Client: A tryptophan on a target strand stands out at this site. The target is a DUF4115 domain-containing protein from the Burkholderia cepacia complex: MAAGQSMIELKVKQDCWFSVRDKNGKELFSALVRAGETKQVAGDGPFKVTIGNKAGLDTVAFDGKPVDPAKYSAARGNVARFTLP

The starting antibody Fv is: VH: EVQLVESGGGLVQPGGSLRLSCAASGFTSTLYIDVWVRQAPGKGLEWVAFIWFDDDEKYYADTMKGRFTISRDNSKNTLYLQMNSLRAEDTAVYYCTRFPFGNPSEYVWGQGTLVTVSS VL: DIQMTQSPSSLSASVGDRVTITCSASSSVNEIYWYQQKPGKSPKPWIYRTSNLHSGVPSRFSGSGSGTDFTLTISSLQPEDFATYYCQHFSVDSLTFGQGTKVEIK

Here is the predicted structure of the unmutated complex.
Amino acid sequence: MAAGQSMIELKVKQDCWFSVRDKNGKELFSALVRAGETKQVAGDGPFKVTIGNKAGLDTVAFDGKPVDPAKYSAARGNVARFTLP
Amino acid sequence: EVQLVESGGGLVQPGGSLRLSCAASGFTSTLYIDVWVRQAPGKGLEWVAFIWFDDDEKYYADTMKGRFTISRDNSKNTLYLQMNSLRAEDTAVYYCTRFPFGNPSEYVWGQGTLVTVSS
Amino acid sequence: DIQMTQSPSSLSASVGDRVTITCSASSSVNEIYWYQQKPGKSPKPWIYRTSNLHSGVPSRFSGSGSGTDFTLTISSLQPEDFATYYCQHFSVDSLTFGQGTKVEIK
Repeated sequence: MAAGQSMIELKVKQDCWFSVRDKNGKELFSALVRAGETKQVAGDGPFKVTIGNKAGLDTVAFDGKPVDPAKYSAARGNVARFTLP
Repeated sequence: EVQLVESGGGLVQPGGSLRLSCAASGFTSTLYIDVWVRQAPGKGLEWVAFIWFDDDEKYYADTMKGRFTISRDNSKNTLYLQMNSLRAEDTAVYYCTRFPFGNPSEYVWGQGTLVTVSS
Repeated sequence: DIQMTQSPSSLSASVGDRVTITCSASSSVNEIYWYQQKPGKSPKPWIYRTSNLHSGVPSRFSGSGSGTDFTLTISSLQPEDFATYYCQHFSVDSLTFGQGTKVEIK
């Protein structure tokens, strides 16, 4: 992780699709994260984050701090689309 | 067992319109995208559009330039592709396919429906 | 958008040969998918998440790769393997196929 970059950490209890784009729209990550895995993505924020199967989330952290669940729990249905920070 | 069945193809003149349908049955996945893919005679596969199931977010290949609209009727479990301002280069077999994340047994393609755009 | 480039466009090989098809992405991707298509038929899902064989796919097939470079390998080519193979990448907002590789049996 380069100096000045931020880190997103995703922990899942069920398989989830995880997608992260940086401030320029560059795809930093787009894949399935398997149940029980932890995935870390580094880059230049703000980030656009998509989590498919949000019911399968365990935790989301940004720069080591838990993300307020209100960032992703308010969306209808089971796909969360939000920005970080 | 899972199944996708396309319909609505046919012969149409340039500038015309068609609506394709794709009926889905037997699926248990609740997180997926539905995709239209086309293949011109003798050519490769080309993505047209996809729609996310749960939140209905829609995305299109750049080459479609607003002429095509993807939609879905969940009460009928049917995917649609509205094609307007058709051109000869739109001649292709159109497939629907479902990409259910994390459930590879439900990754399936339909048999395709032929669209021919010709005077 | 990420572009997927397959190589070669076509190849001919004998029964029993080891065949390798490559798929190169224009920028780093996490995983890709492979499809087999025989003339007059719909594409069939063949390999998912880079290296996992779909049900019914013979064990002579394998997938590997990371970053920008991915491969599909047939360890011992059989007559029923003649087909066109496509790689594919999915992003949250786009989906891209390679141009295809036609495998012909000598």

Consultant: Every structure and binding outcome here is predicted, not measured. Numbering runs sequentially along each chain; binder residues carry VH or VL, and the rest are the target's. That tryptophan is Trp17.

Client: With VH leucine 31 to tyrosine and VL arginine 49 to lysine, how does binding compare with the start?

Consultant: It is predicted to be far worse. VH Leu31 in CDR-H1 rests against Gly52 and Asn53, and VL Arg49 in CDR-L2 hydrogen-bonds to the Leu32 backbone. The variant has no reliable pose, so contacts cannot explain the loss.

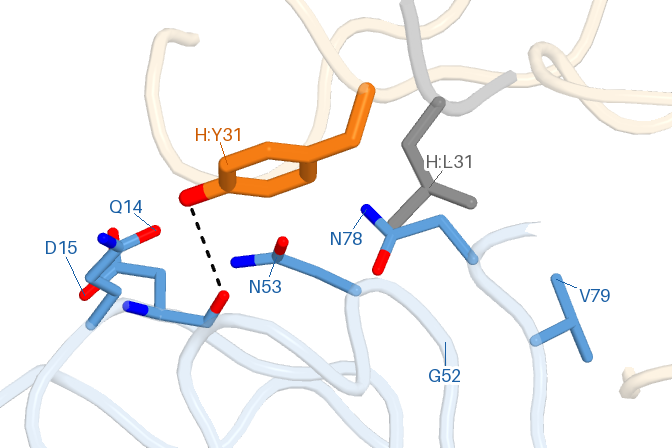
VH leucine 31 to tyrosine near Gly52 and Asn53, with the old side chain gray, the new orange and target residues blue. These views use one predicted model apiece and draw its polar contacts as dashes; the text goes by what most predictions agree on, which may be fewer bonds.

Client: Is the variant with VH aspartate 55 to asparagine and VH phenylalanine 101 to methionine worse than the start?

Consultant: Yes, it is predicted to be worse. VH Met101 in CDR-H3 still touches Trp17, but neutral VH Asn55 in CDR-H2 gives up the Arg81 salt bridge and Val79 contact, a plausible cost.

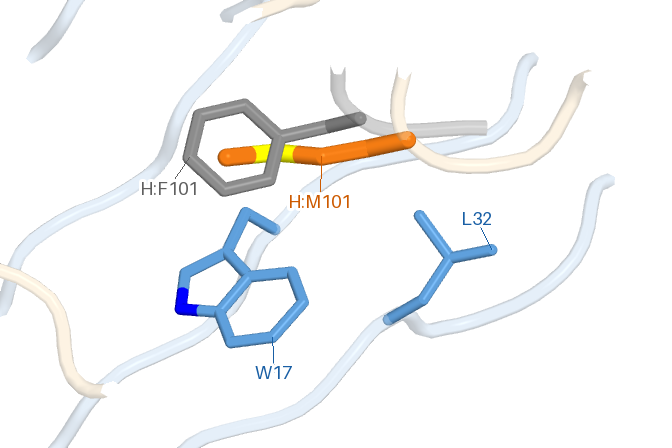
VH phenylalanine 101 to methionine, with Trp17 and Leu32.

Client: Sort VH leucine 31 to serine with VL serine 91 to asparagine: stronger, weaker or unchanged?

Consultant: Stronger, by prediction, making it the current lead. In CDR-L3, VL Ser91 hydrogen-bonds only to Glu27, whereas asparagine's amide, both donor and acceptor, also reaches Ser19 and Ser30. That may outweigh VH Ser31's fainter contact with Gly52 and Asn53.

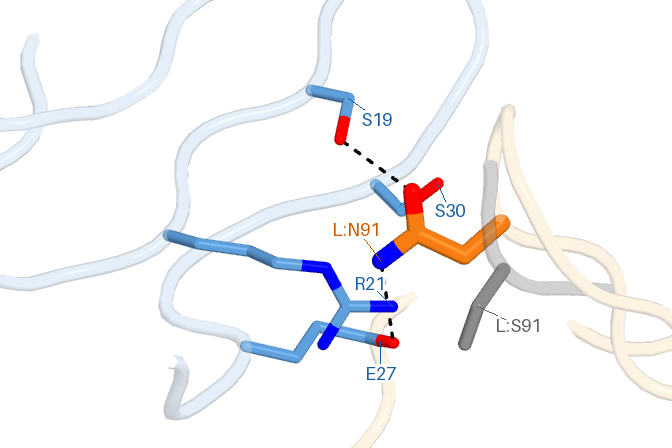
VL serine 91 to asparagine, with Ser19, Glu27 and Ser30.

Client: Which way does binding move with VH serine 31 to arginine and VH phenylalanine 101 to leucine?

Consultant: No real change is predicted, so the current lead stays. VH Arg31 reaches Asn53 and the Asp15 backbone, and VH Leu101 keeps the Trp17 contact, but VH Phe99 loses its own. Gains and losses may cancel.

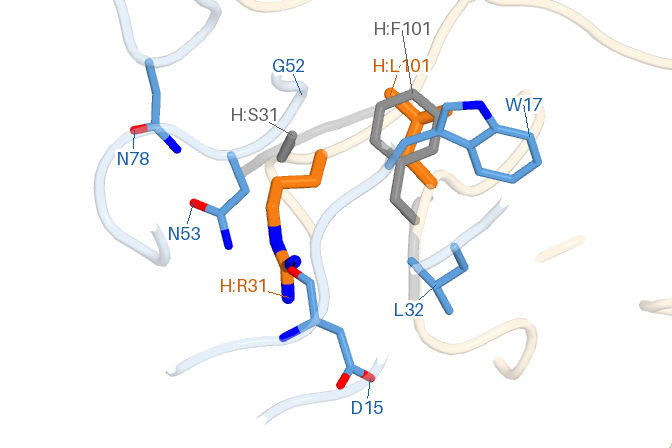
VH serine 31 to arginine and phenylalanine 101 to leucine, with Asp15, Trp17 and Asn53.

Client: How does VH phenylalanine 101 to leucine with VL asparagine 30 to threonine compare?

Consultant: It is predicted to bind better and becomes the current lead. VL Thr30 in CDR-L1 keeps the Ser30 backbone bond and adds hydrogen bonds to Glu27, while VH Leu101 still meets Trp17. VL Asn91 also gains Arg21. The richer polar network may help, though neither replacement is isolated.

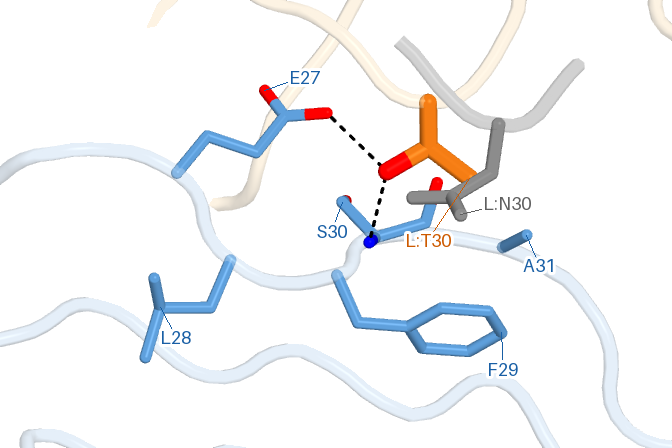
VL asparagine 30 to threonine, with Glu27, Phe29 and Ser30.

Client: Is VH glutamate 57 to tyrosine with VH leucine 101 to histidine worse than the current lead?

Consultant: Yes, the prediction is worse. VH Tyr57 adds Val79 contact but removes a negative charge beside Arg81, and VH His101 sets a more polar ring against Trp17. Either could cost binding.

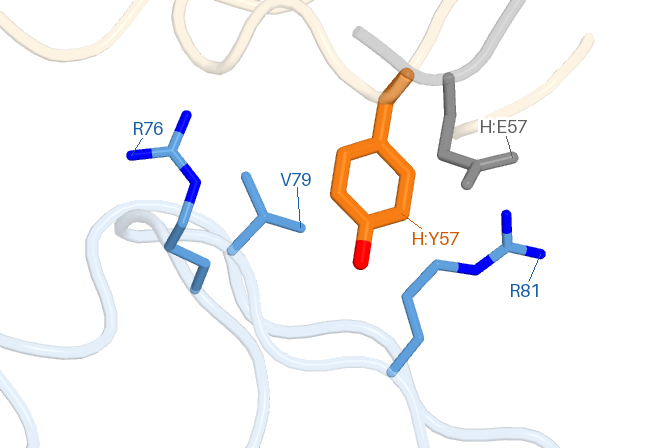
VH glutamate 57 to tyrosine, with Val79 and Arg81.

Client: Stronger, weaker or unchanged for VL phenylalanine 90 to glutamine with VL valine 92 to glutamine?

Consultant: Much weaker, as modelled. VL Gln90 abandons the phenylalanine's contact with Trp17. VL Gln92 keeps Thr50 and reaches Ser19 and Arg21, but VL Asn91 loses its Ser19 bond. Uncovering the tryptophan's nonpolar ring probably hurts.

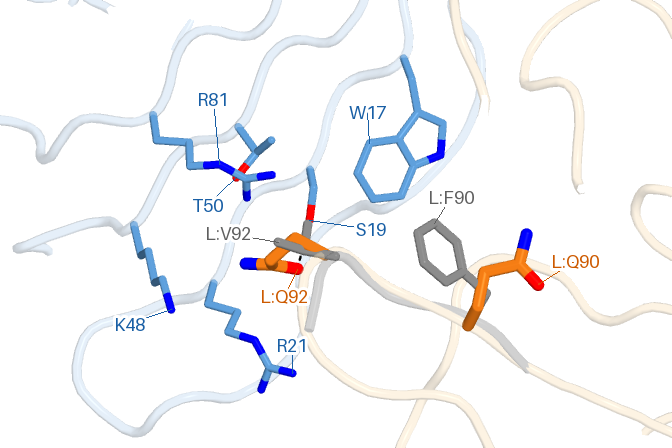
VL phenylalanine 90 and valine 92, each to glutamine, with Trp17, Ser19, Arg21 and Thr50.

Client: What direction does binding take with VH glycine 102 to alanine and VL arginine 49 to lysine?

Consultant: Downward, in the prediction. VH Ala102, like the glycine, only grazes the target. VL Lys49 loses the Leu32 backbone bond, which may matter more than arginine's unfavorable closeness to Arg34.

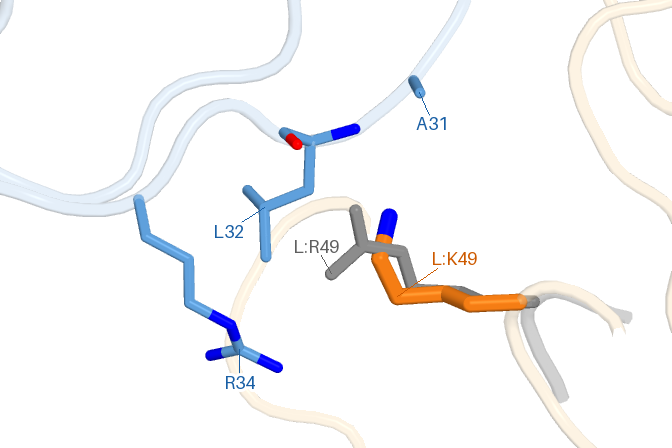
VL arginine 49 to lysine, with Ala31, Leu32 and Arg34.

Client: How does VL valine 92 to serine with VL serine 94 to arginine compare?

Consultant: It is expected to bind worse. VL Ser92 keeps Thr50 and adds hydrogen bonds to Trp17 and Ser19, but VL Asn91 loses its own Ser19 bond, so this may be merely a trade. VL Ser94 brushes Arg21; the arginine finds no steady partner.

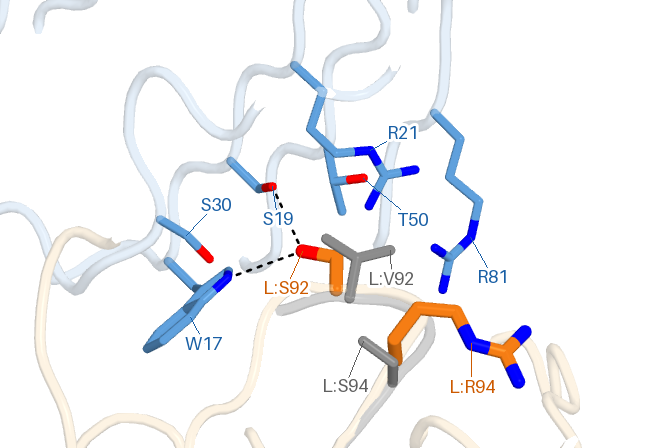
VL valine 92 to serine and serine 94 to arginine, with Trp17, Ser19, Arg21 and Thr50.

Client: Is VH aspartate 54 to phenylalanine with VH glycine 102 to valine worse?

Consultant: Yes, it is computed to be worse. VH Phe54 still lies against Gly77 and Asn78 but cannot keep aspartate's hydrogen bond to the Asn78 backbone. VH Val102 gains contact with Asp15 and Leu32, apparently without compensating.

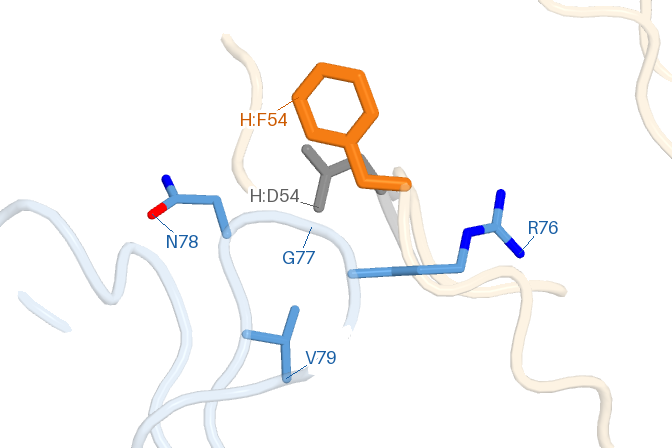
VH aspartate 54 to phenylalanine, with Gly77 and Asn78.

Client: Stronger, weaker or unchanged for VH tryptophan 52 to phenylalanine with VH aspartate 55 to asparagine?

Consultant: Much weaker, by prediction. VH Trp52 spans Thr50, Val79 and Arg81; the smaller ring reaches only Val79. VH Asn55 again lacks the Arg81 salt bridge, and a new one from VH Glu57 seems insufficient.

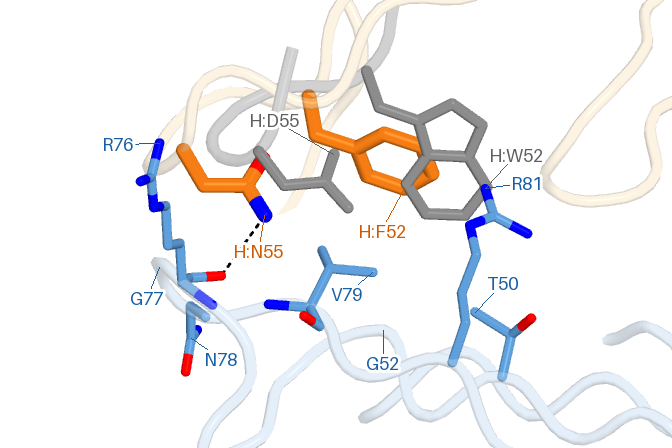
VH tryptophan 52 to phenylalanine and aspartate 55 to asparagine, with Thr50, Val79 and Arg81.

Client: Which way does binding go with VH phenylalanine 53 to leucine and VH leucine 101 to phenylalanine?

Consultant: Downward, as modelled. Either residue at VH 101 contacts Trp17. VH Leu53 loses a faint touch on Val79, and neighboring VH Asp54 loses its Asn78 bond, so the phenylalanine at VH 53 may support that loop.

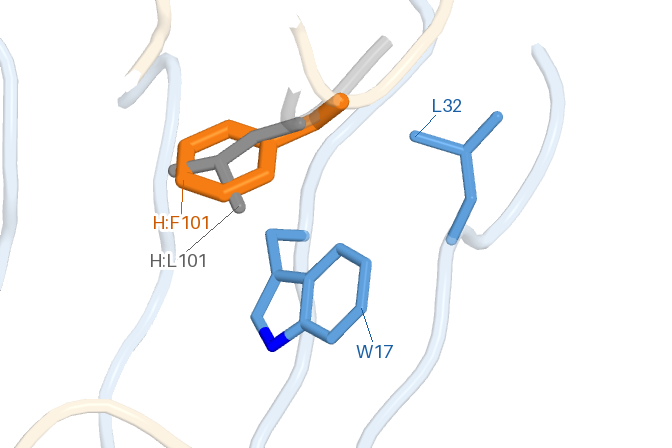
VH leucine 101 to phenylalanine, with Trp17 and Leu32.

Client: How does VH aspartate 55 to serine with VL tyrosine 33 to glycine compare?

Consultant: It is predicted to bind far worse. VH Ser55 loses Val79 and the Arg81 salt bridge, while VH Trp52 and VH Glu57 also leave Arg81. VL Gly33 loses tyrosine's light contact with Trp17. Both patches appear to suffer.

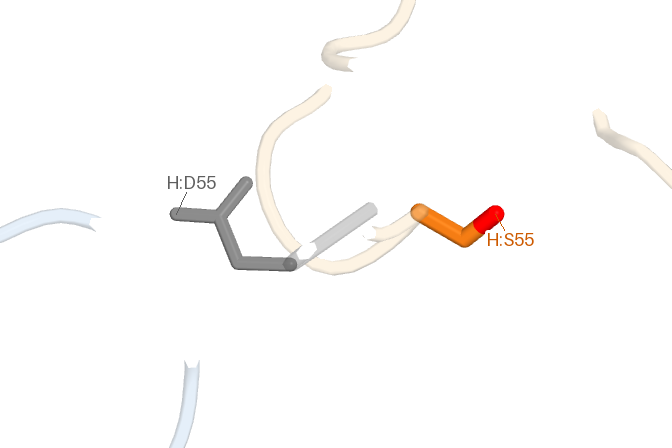
VH aspartate 55 to serine, with the old binder laid onto the new pose and no target residue close enough to draw.

Client: Is VL arginine 49 to leucine with VL asparagine 91 to threonine worse?

Consultant: Yes, far worse in the prediction. VL Leu49 touches Leu32 but cannot bond to its backbone. VL Thr91 bonds to Arg21 but drops the bonds to Ser19, Glu27 and Ser30, and VL Thr30 loses Glu27 too. The polar network seems to unravel.

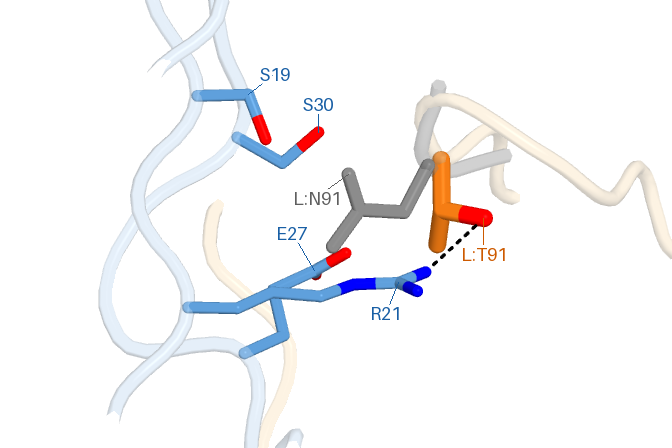
VL asparagine 91 to threonine, with Ser19, Arg21, Glu27 and Ser30.

Client: Stronger, weaker or unchanged for VL threonine 30 to isoleucine with VL tyrosine 33 to phenylalanine?

Consultant: Much weaker, as computed. Each replacement removes a hydroxyl, one near Glu27 and Ser30, the other from a residue grazing Trp17. No dependable pose emerges, leaving the cause uncertain.

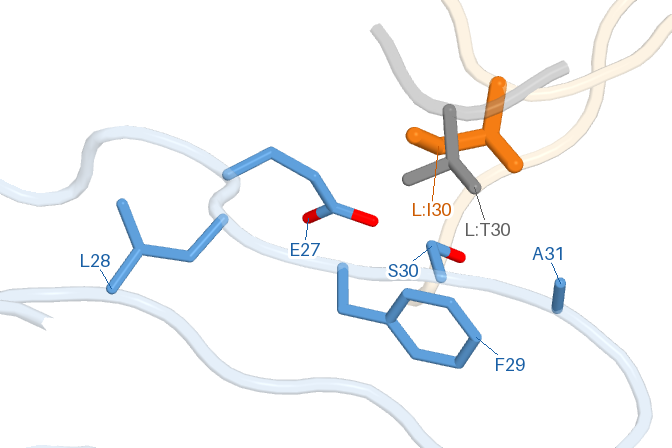
VL threonine 30 to isoleucine, with Glu27, Phe29 and Ser30.

Client: What direction does binding take with VH serine 31 to leucine and VH serine 105 to threonine?

Consultant: Upward, by prediction, and this becomes the current lead. VH Ser31 only skims Gly52, whereas the larger leucine restores the starting contact with Gly52 and Asn53. That is the likelier contribution, since neither residue at VH 105 steadily touches the target, though an indirect effect remains possible.

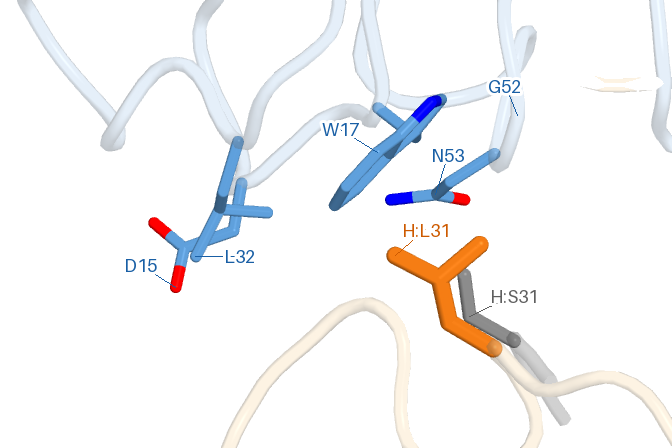
VH serine 31 to leucine, with Gly52 and Asn53.

Client: How does VL threonine 30 to tyrosine with VL aspartate 93 to phenylalanine compare?

Consultant: It is expected to bind far worse. VL Tyr30 keeps its backbone bond to Glu27 but loses threonine's other hydrogen bonds. VL Phe93 leans on Arg21 where aspartate forms a salt bridge. Aromatic bulk seems a poor substitute for these polar pairings.

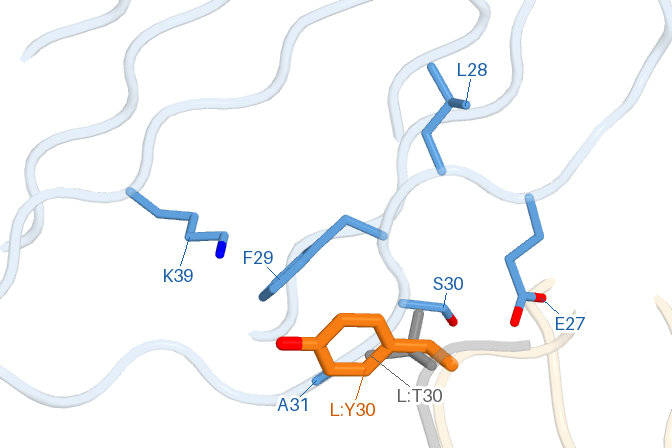
VL threonine 30 to tyrosine, with Glu27, Phe29, Ser30 and Ala31.

Client: Is VH phenylalanine 53 to leucine with VH aspartate 55 to phenylalanine worse?

Consultant: Yes, it is predicted to be far worse. VH Phe55 only brushes Gly77, giving up Arg76, Val79 and the Arg81 salt bridge. VH Leu53 has no steady contact, and VH Asp54 again loses its Asn78 bond. CDR-H2 appears to lose its grip.

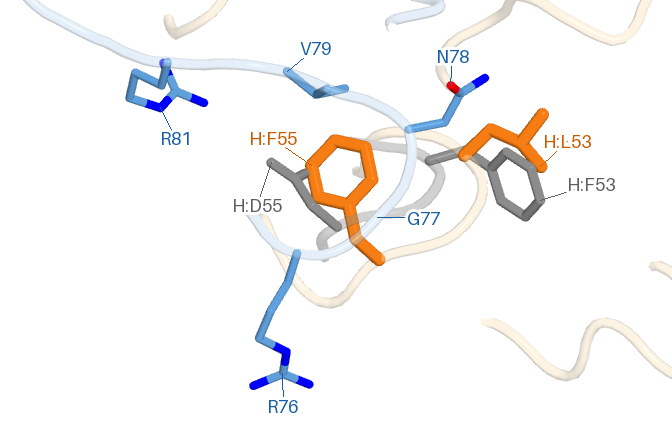
VH phenylalanine 53 to leucine and aspartate 55 to phenylalanine, with Arg76, Asn78, Val79 and Arg81.

Client: Which design is best overall?

Consultant: The current lead, with a confidently modelled interface and far better predicted binding than the start. It carries VH Leu101, VH Thr105, VL Thr30 and VL Asn91, with VH 31 back at leucine: VH: EVQLVESGGGLVQPGGSLRLSCAASGFTSTLYIDVWVRQAPGKGLEWVAFIWFDDDEKYYADTMKGRFTISRDNSKNTLYLQMNSLRAEDTAVYYCTRFPLGNPTEYVWGQGTLVTVSS VL: DIQMTQSPSSLSASVGDRVTITCSASSSVTEIYWYQQKPGKSPKPWIYRTSNLHSGVPSRFSGSGSGTDFTLTISSLQPEDFATYYCQHFNVDSLTFGQGTKVEIK

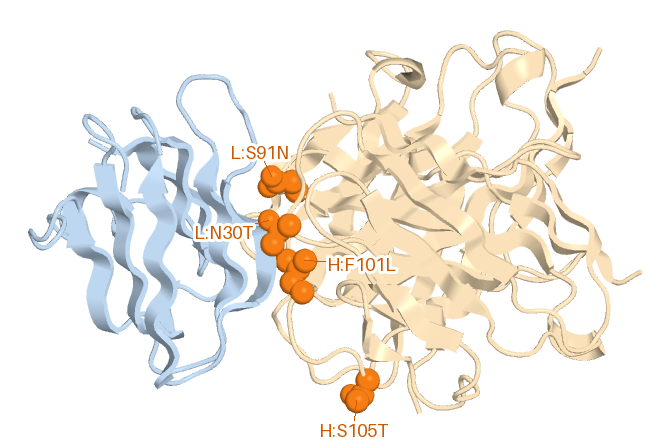
The whole final complex, target pale blue and binder pale orange, with side chains that differ from the start as orange spheres.

Client: What does this target want from a binder?

Consultant: The predictions favor nonpolar cover on Trp17 from VL Phe90 and VH Leu101, a broad ring at VH 52 across Thr50, Val79 and Arg81, and modest nonpolar packing from VL Val92 and VH Leu31. They favor aspartates at VH 55 for Arg81, VL 93 for Arg21 and VH 54 for the Asn78 backbone. Around Ser19, Glu27 and Ser30, they prefer compact hydrogen-bonding side chains, VL Asn91 and VL Thr30.

Replacements come in pairs, so individual credit is inferred. Still, the predictions argue against neutralizing those aspartates, shrinking VH Trp52, replacing VL Arg49 or VH Phe53, making Trp17's cover polar, or trading hydrogen bonds for hydrophobic bulk.